# Nanobody variants against a prophage regulatory protein

The target was a prophage regulatory protein from Hyphomicrobiales.

Target sequence: MTQRCTSEDSVILIAAKEVSRLTSLSRTQIDRYRMDGRFPVPVVLGGKRMAFVKAEVIAWIEDRIANHRKKT

Starting nanobody, numbered sequentially rather than by an antibody scheme: QVQLVETGGGLVQPGGSLRLSCTASGFTNKFFRMNWVRQAPGKGLEWLSLISPAGNEISYADSVKGRFTISRDNAKNTLYLQMNSLQPDDTAVYFCARSWGGPIRDRLRGLDHWGQGTQVTVSS

This is the structural model for those sequences.
């Protein structure tokens, strides 16, 4: 399966609940990773509302798969 | 496997220039903030500069601002540091390192993979 990169640069923002669903991390774990600079930086949407760029979250997941597997 | 390899270090006289390169492999470079960090003999780590994934956000430590220039070429998976007006106190091992992001005040914490470093020595 070829990974493709589109030239339209469609940007999809997702809320923390969806990030938690995609990563299987709790909100607390996401916050800890974020505060350590180990997770994509969210976009502030106004007030205290934040969202994440879906492509960045997917890239983070792919990096965990490629480089952070438990050794057997 | 994530790999970062620095090259371009060496011996240079005061006032001289060097250009460091850092070649990345084993990850999709365009999603990461890239950083330069140095460690002088007997000293702690000093963060020097960062460049955003797209190259449009750049920051420097006050100690190198105006003398050093960070850049990246994502097509070549390469990070650069142009160092001008070098002085003896710039003598250090220079590392490249990647991060996802984070507050500027916590620049070193987010660095999850580091190169082996390249020695820069500024001496007459």
């Amino acid at each position: 399966m070829t990974q493709r990169c589109t030239s339209e640069d469609s940007v999809i923002l997702i809320a923390a609940k969806e990030v938690s669903r995609l990563t299987s991390l709790s909100r607390t774990q996401i916050d800890r990773y974020r505060m350590d600079g180990r997770f994509p930086v969210p976009v502030v949407l106004g007030g205290k509302r934040m969202a994440f760029v879906k492509a960045e979250v997917i890239a983070w997941i792919e990096d965990r798969i490629a480089n952070h597997r438990k050794k057997t | 496997q994530v790999q970062l390899v620095e090259t371009g270090g060496g011996l240079v006289q005061p006032g001289g220039s060097l250009r460091l390169s850092c070649t990345a492999s084993g990850f999709t470079n365009k999603f990461f903030r890239m950083n330069w960090v140095r460690q002088a003999p007997g000293k702690g780590l000093e963060w020097l500069s960062l460049i955003s994934p797209a190259g449009n956000e750049i920051s420097y430590a006050d100690s190198v601002k105006g003398r050093f220039t960070i850049s990246r070429d994502n097509a070549k998976n390469t990070l650069y540091l142009q160092m001008n007006s070098l002085q003896p106190d710039d003598t250090a091992v220079y590392f490249c390192a990647r991060s996802w992001g984070g507050p500027i005040r916590d620049r070193l914490r987010g660095l999850d993979h580091w190169g082996q470093g390249t020695q820069v020595t500024v001496s007459s």

Every structure and effect on binding described here is a model's informed guess, and none was measured.

1. Judged against the starting design, F32M in CDR1 was predicted to improve binding. The phenylalanine had only grazed the target's D63, and the methionine made no lasting contact with the target. A flexible side chain may have fitted beside the interface more easily than a rigid ring, though the contacts alone did not explain the gain. This variant became the incumbent.

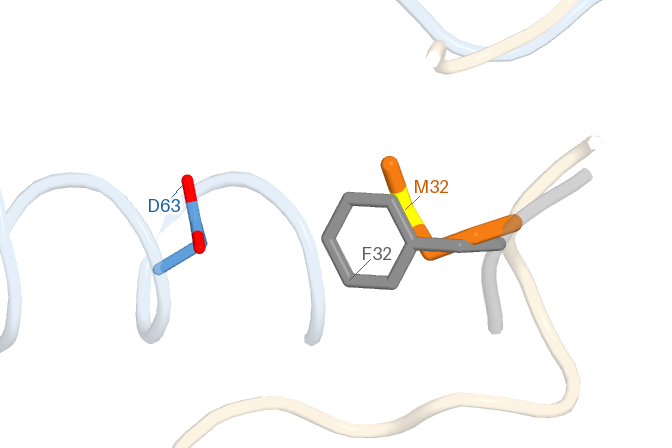
F32M near the target's D63, with the old side chain in gray, the new one in orange and the target residue in blue. Dashes in these pictures mark polar contacts in a single prediction; the text follows the consensus of the predictions, so the two can differ.

2. Per the model, G26N in CDR1 probably left affinity about where it was. Glycine and asparagine each brushed the target's N67, so the added amide apparently found nothing useful to do at this edge of the site. The incumbent stayed.

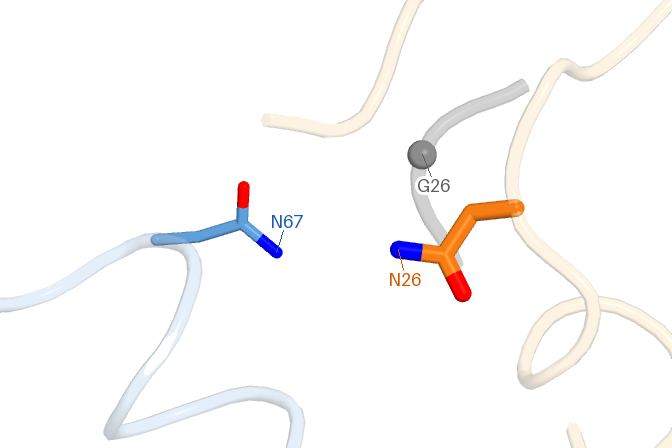
G26N beside the target's N67.

3. With F31L in CDR1, the binder was predicted to perform like the incumbent. The phenylalanine had rested against A55, E56 and A59 on a target helix, whereas the smaller leucine only skimmed E56 and A59. Elsewhere, the binder's I104 settled against the target's M35, while framework residue V2 came away from the target's N67. These gains and losses may have offset each other. F31 was kept.

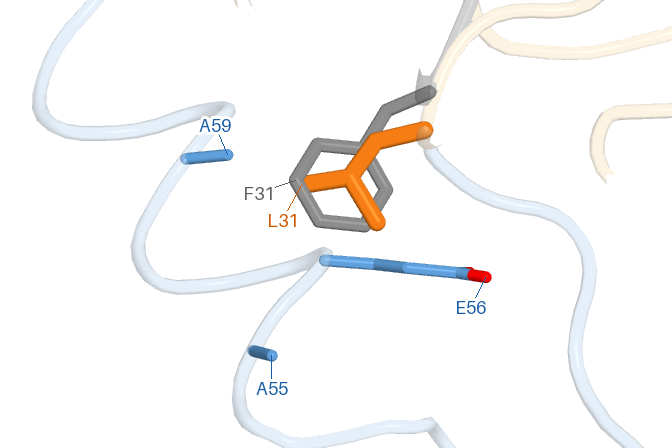
F31L with the target's A55, E56 and A59.

4. Compared with the incumbent, R98H in CDR3 brought no clear change in predicted binding. The arginine's salt bridge to the target's D63 disappeared, and the shorter histidine found no stable partner. The binder's W100 also lost its backbone hydrogen bond to the target's G37. Other binder residues may have compensated: H113 hydrogen-bonded to D63 and leaned on the target's N67, and I104 met the target's M35. The replacement was not carried forward.

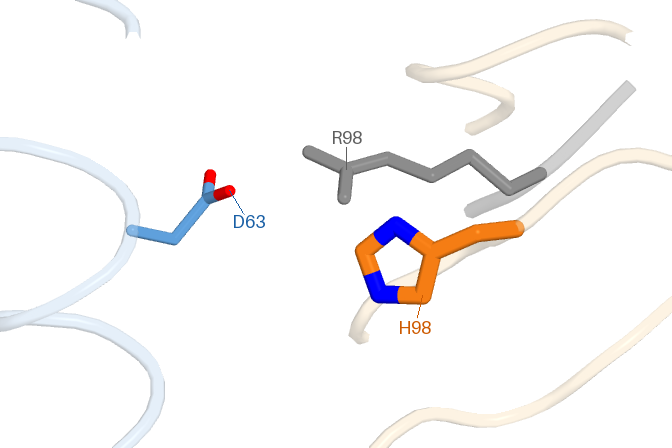
R98H beside the target's D63.

5. According to the model, G110K in CDR3 probably lowered affinity. The glycine had formed a backbone-to-backbone hydrogen bond with the target's D36. Lysine lay against the target's D36 and G37, but that bond was gone, as was the one between the binder's W100 and G37. Glycine allows close approaches that other residues cannot, and the long side chain likely pushed the two backbones out of register. G110 stayed.

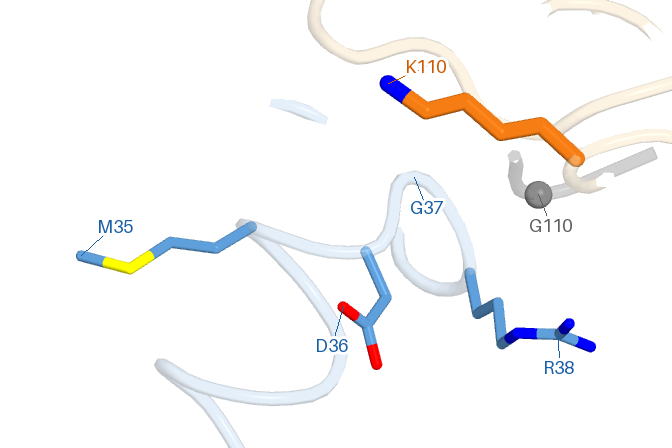
G110K with the target's M35, D36, G37 and R38.

6. The variant carrying G101A in CDR3 was expected to underperform the incumbent. Glycine had made light contact with the target's G37 and V41, and alanine kept both while also brushing the target's F39. No lost contact accounted for the drop. Even a methyl group may have crowded this spot or disfavored the loop's preferred shape. The variant was set aside.

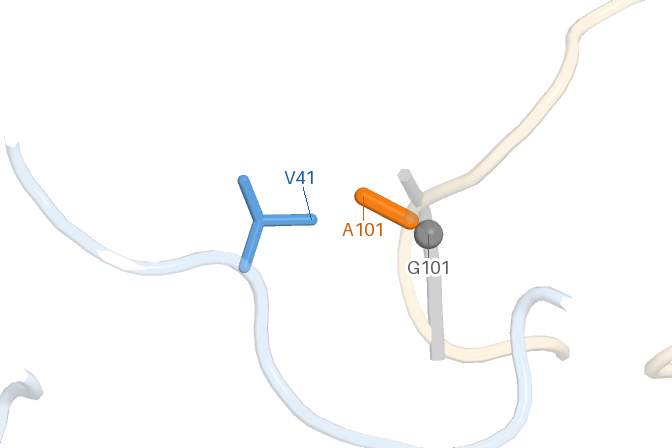
G101A near the target's V41.

7. Set against the incumbent, G101V greatly diminished predicted binding. Where glycine had sat lightly against the target's G37 and V41, valine left the model unable to place the binder reliably. There were no trustworthy new contacts to interpret, but a branched side chain faring worse than alanine suggested that this position needed compactness or backbone freedom. Glycine was retained.

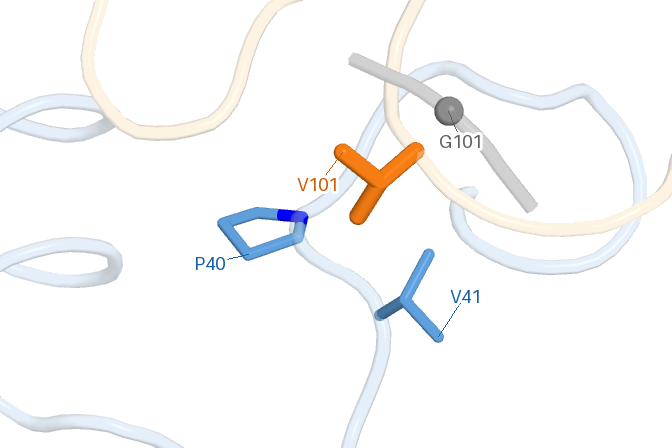
G101V laid onto the earlier design's pose, with the target's P40 and V41.

8. Per the model, R33Y in CDR1 probably boosted affinity. The arginine had made no consistent contact with the target, while the tyrosine nestled against the target's V41. An aromatic ring suits valine's small hydrophobic surface better than a charged, mobile side chain does. That new packing apparently outweighed the loss of contact between the binder's V2 and the target's N67. The incumbent now carried F32M and R33Y.

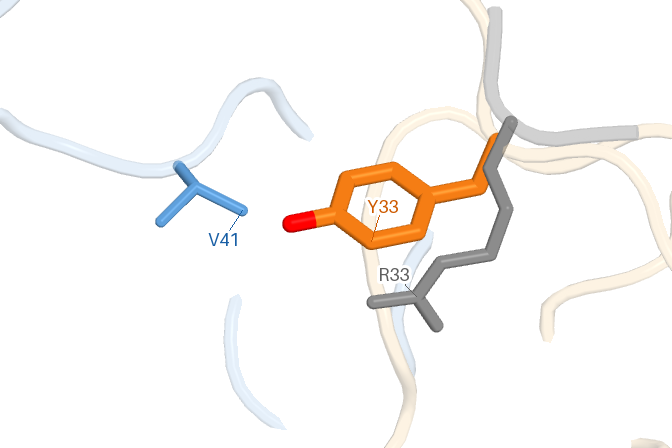
R33Y beside the target's V41.

9. With W100Q in CDR3, the binder was predicted to fall far short of the incumbent. The tryptophan had spanned two parts of the target, touching R38, F39 and P40 in a loop and A59, W60 and D63 in a helix, while its backbone hydrogen-bonded to G37. Glutamine still touched R38 and W60 and formed hydrogen bonds to W60 and D63, but gave up the remaining packing and the backbone bond. Polar contacts seemed a poor substitute for a broad ring in this largely hydrophobic site. W100 stayed.

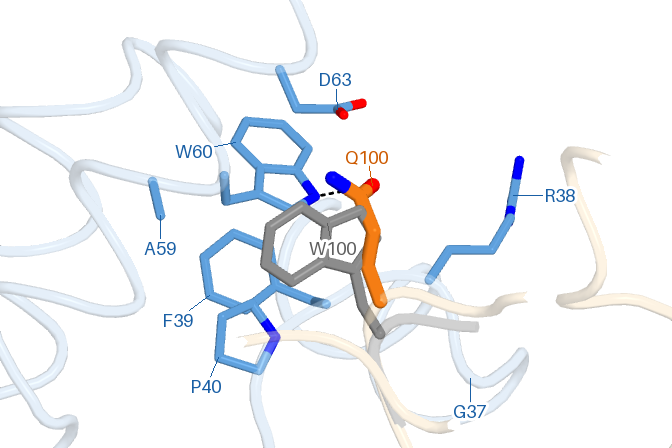
W100Q among the target's G37, R38, F39, P40, A59, W60 and D63.

10. Judged against the incumbent, H113Y in CDR3 made little difference to computed binding. Histidine had just reached the target's N67, and tyrosine made similarly faint contact with the target's N67 and H68. The larger ring presumably buried too little surface to matter, and it was not adopted.

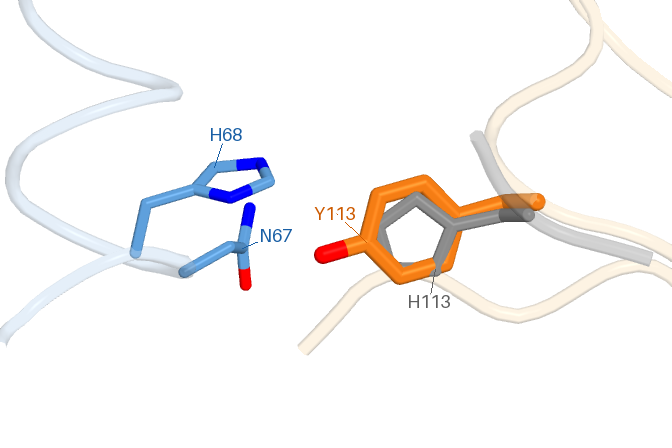
H113Y with the target's N67 and H68.

11. The model indicated that S99P in CDR3 probably lowered affinity sharply. Serine had only grazed the target's G37, yet with proline no convincing bound arrangement emerged. Proline restricts the backbone and removes its amide hydrogen, so it may have distorted the stretch that positions the binder's W100. The incumbent was unchanged.

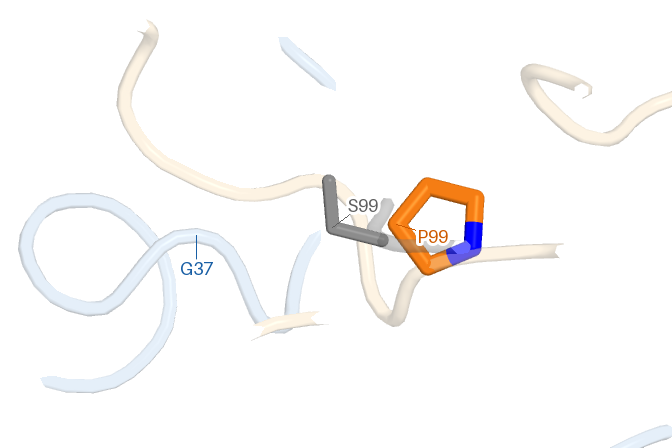
S99P near the target's G37.

12. When W100L was assessed, the binder was predicted to underperform the incumbent by a wide margin. The model could not settle on a binding position, leaving nothing dependable to compare with tryptophan's reach across the target's loop and helix. Leucine is hydrophobic but much smaller, which suggested that greasiness alone was not enough. The variant was dropped.

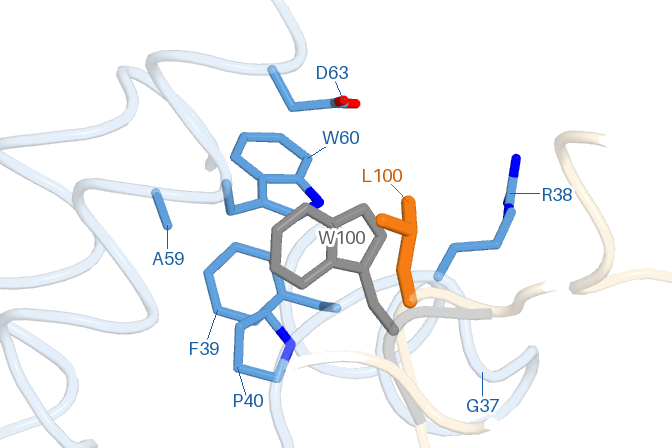
W100L laid onto the earlier design's pose, with the target's G37, R38, F39, P40, A59, W60 and D63.

13. Relative to the incumbent, W100I conferred much weaker predicted binding. As with leucine, tryptophan's extensive contacts gave way to a complex too uncertain to interpret. Taken together, the glutamine, leucine and isoleucine variants pointed to the size and flat shape of the indole ring as what this site favored. The tryptophan remained.

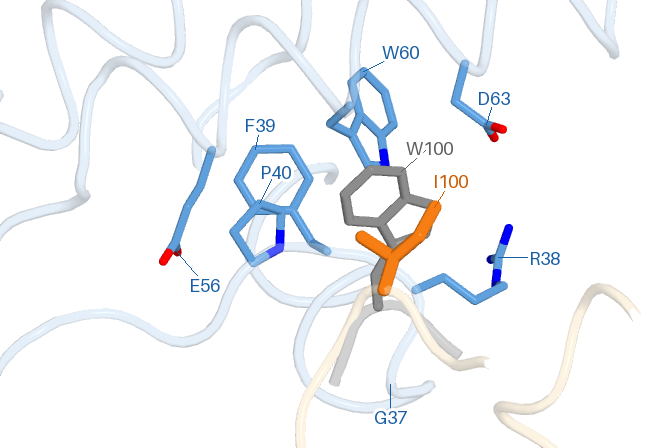
W100I with the target's G37, R38, F39, P40, E56, W60 and D63.

14. Per the model, S99Q probably reduced affinity. Glutamine brushed the target's G37 just as serine had, but its neighbors changed: the binder's I104 came to rest on the target's D36, and W100 lost its backbone hydrogen bond to G37. As with proline, the cost may have come from disturbing the shape of CDR3. S99 was kept.

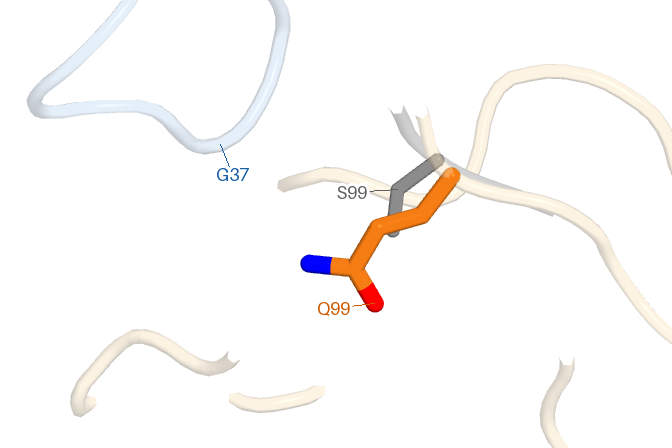
S99Q near the target's G37.

15. With I104P in CDR3, the binder was expected to perform about as well as the incumbent. Isoleucine's backbone had hydrogen-bonded to that of the target's M35, whereas proline, which has no amide hydrogen to donate, only skimmed M35. Either that bond contributed little or proline's rigidity made up for it. The replacement was not taken up.

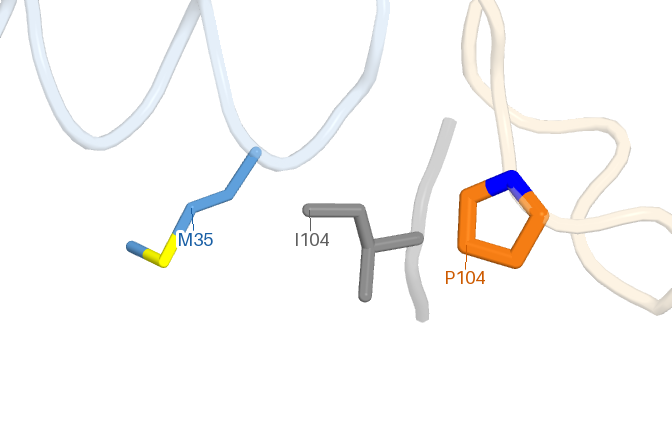
I104P beside the target's M35.

16. Judged against the incumbent, P103G in CDR3 improved predicted binding. Proline had pressed against the target's D36 and G37, while glycine made only glancing contact with M35, D36 and G37. Direct contact therefore did not explain the gain. A freer backbone may have let neighboring binder residues lie more comfortably along the target. P103G joined F32M and R33Y in the incumbent.

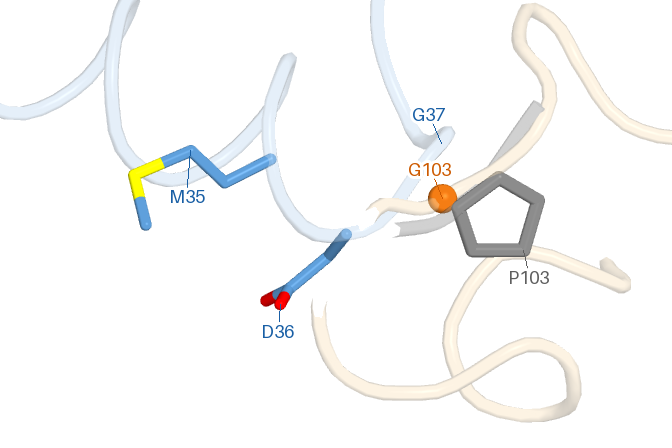
P103G with the target's M35, D36 and G37.

17. By the model's estimate, D112T in CDR3 probably lowered affinity. The aspartate had sat near the target's D63, which is also negatively charged, and threonine had no persistent contact with the target. Removing that apparent repulsion might have been expected to help, so the contacts left the result unexplained. The aspartate may have supported the binder's own loop, and it stayed.

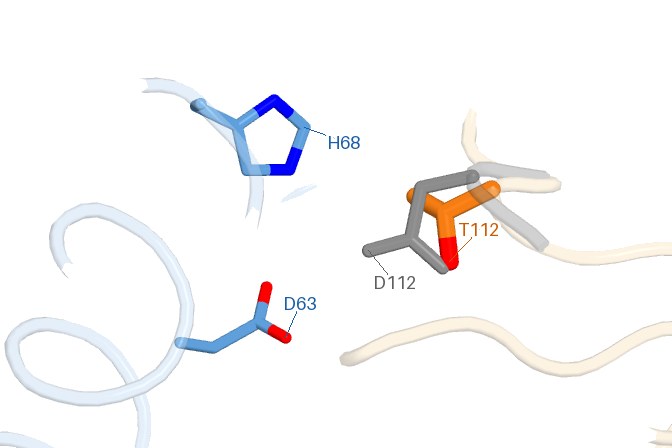
D112T with the target's D63 and H68.

18. The G101D variant was predicted to underperform the incumbent. In the incumbent, G101 formed a backbone hydrogen bond with the target's G37. Aspartate kept it and added packing against the target's G37 and V41, while the binder's R109 gained a backbone hydrogen bond to the target's R38. However, the binder's Y33 came off V41, and W100 and I104 lost their backbone bonds to the target's G37 and M35, respectively. As with alanine and valine, a side chain here seemed hard to accommodate. Glycine was kept.

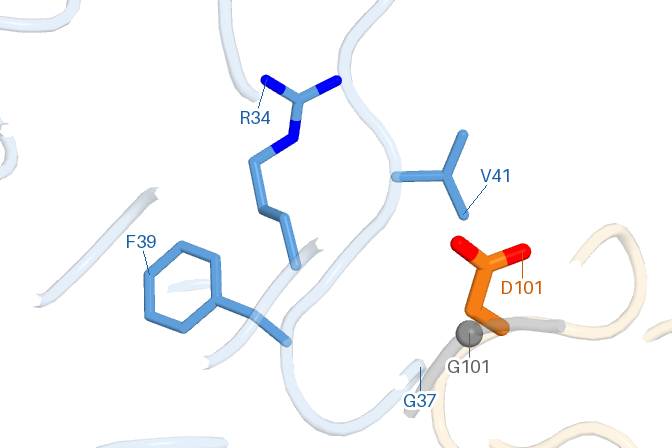
G101D with the target's R34, G37, F39 and V41.

19. Compared with the incumbent, I104G left predicted binding essentially unchanged. Isoleucine had both rested against the target's M35 and hydrogen-bonded to its backbone, and glycine kept only the bond. Together with the proline variant, this suggested that the side chain at 104 mattered little. The incumbent stood.

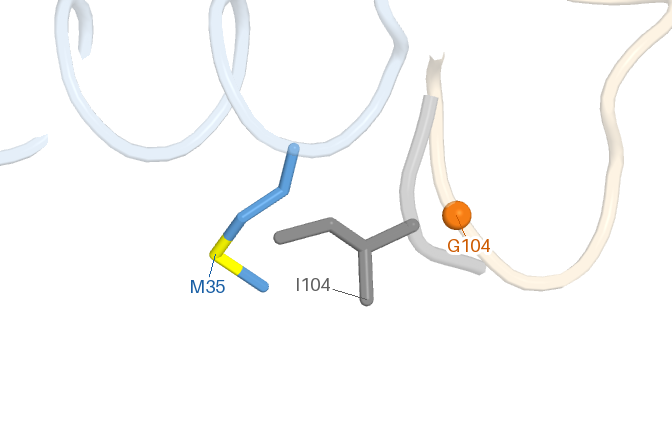
I104G beside the target's M35.

The best design overall carried F32M, R33Y and P103G. Its predicted binding was far better than that of the start, although the model was only moderately confident in its interface.

Final sequence: QVQLVETGGGLVQPGGSLRLSCTASGFTNKFMYMNWVRQAPGKGLEWLSLISPAGNEISYADSVKGRFTISRDNAKNTLYLQMNSLQPDDTAVYFCARSWGGGIRDRLRGLDHWGQGTQVTVSS

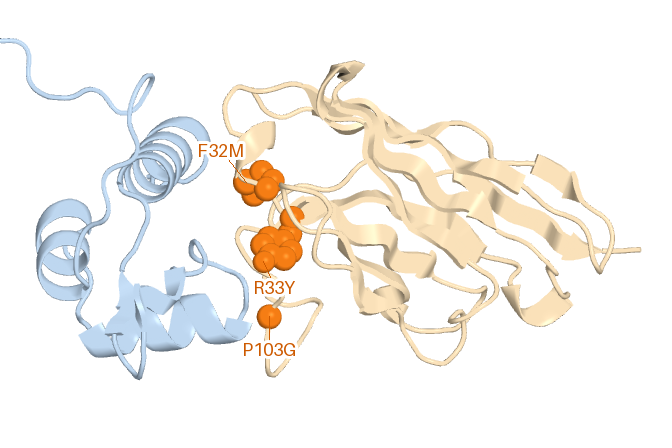
The final complex, with the target in pale blue, the binder in pale orange and the side chains that differ from the start as orange spheres.

Above all, the predictions favored a tryptophan at binder position 100, bridging the target's R38, F39 and P40 and the helix bearing A59, W60 and D63. Around it, CDR3 gripped the target backbone to backbone: W100 and G101 bonded to the target's G37, I104 and R105 to M35, and G110 to D36. Glycines at 101, 103 and 110 and a small serine at 99 were preferred, probably because they allowed this close fit.

In CDR1, the predictions favored tyrosine at 33 against the target's V41, and methionine over phenylalanine at 32. The binder's F31 covered the target's A55, E56 and A59, though leucine did about as well. Its R109 and R98 formed salt bridges with the target's D36 and D63, respectively, but R109 was never varied and histidine was tolerated at 98. Positions 26, 104 and 113 were indifferent to the replacements tried.

The predictions argued against smaller polar or aliphatic residues at 100, added side chains at 101, lysine at 110, and proline or glutamine at 99. They also favored keeping D112 over threonine, despite the negative charge nearby on the target. New side-chain contacts generally did not pay off when they came at the expense of CDR3's backbone hydrogen bonds.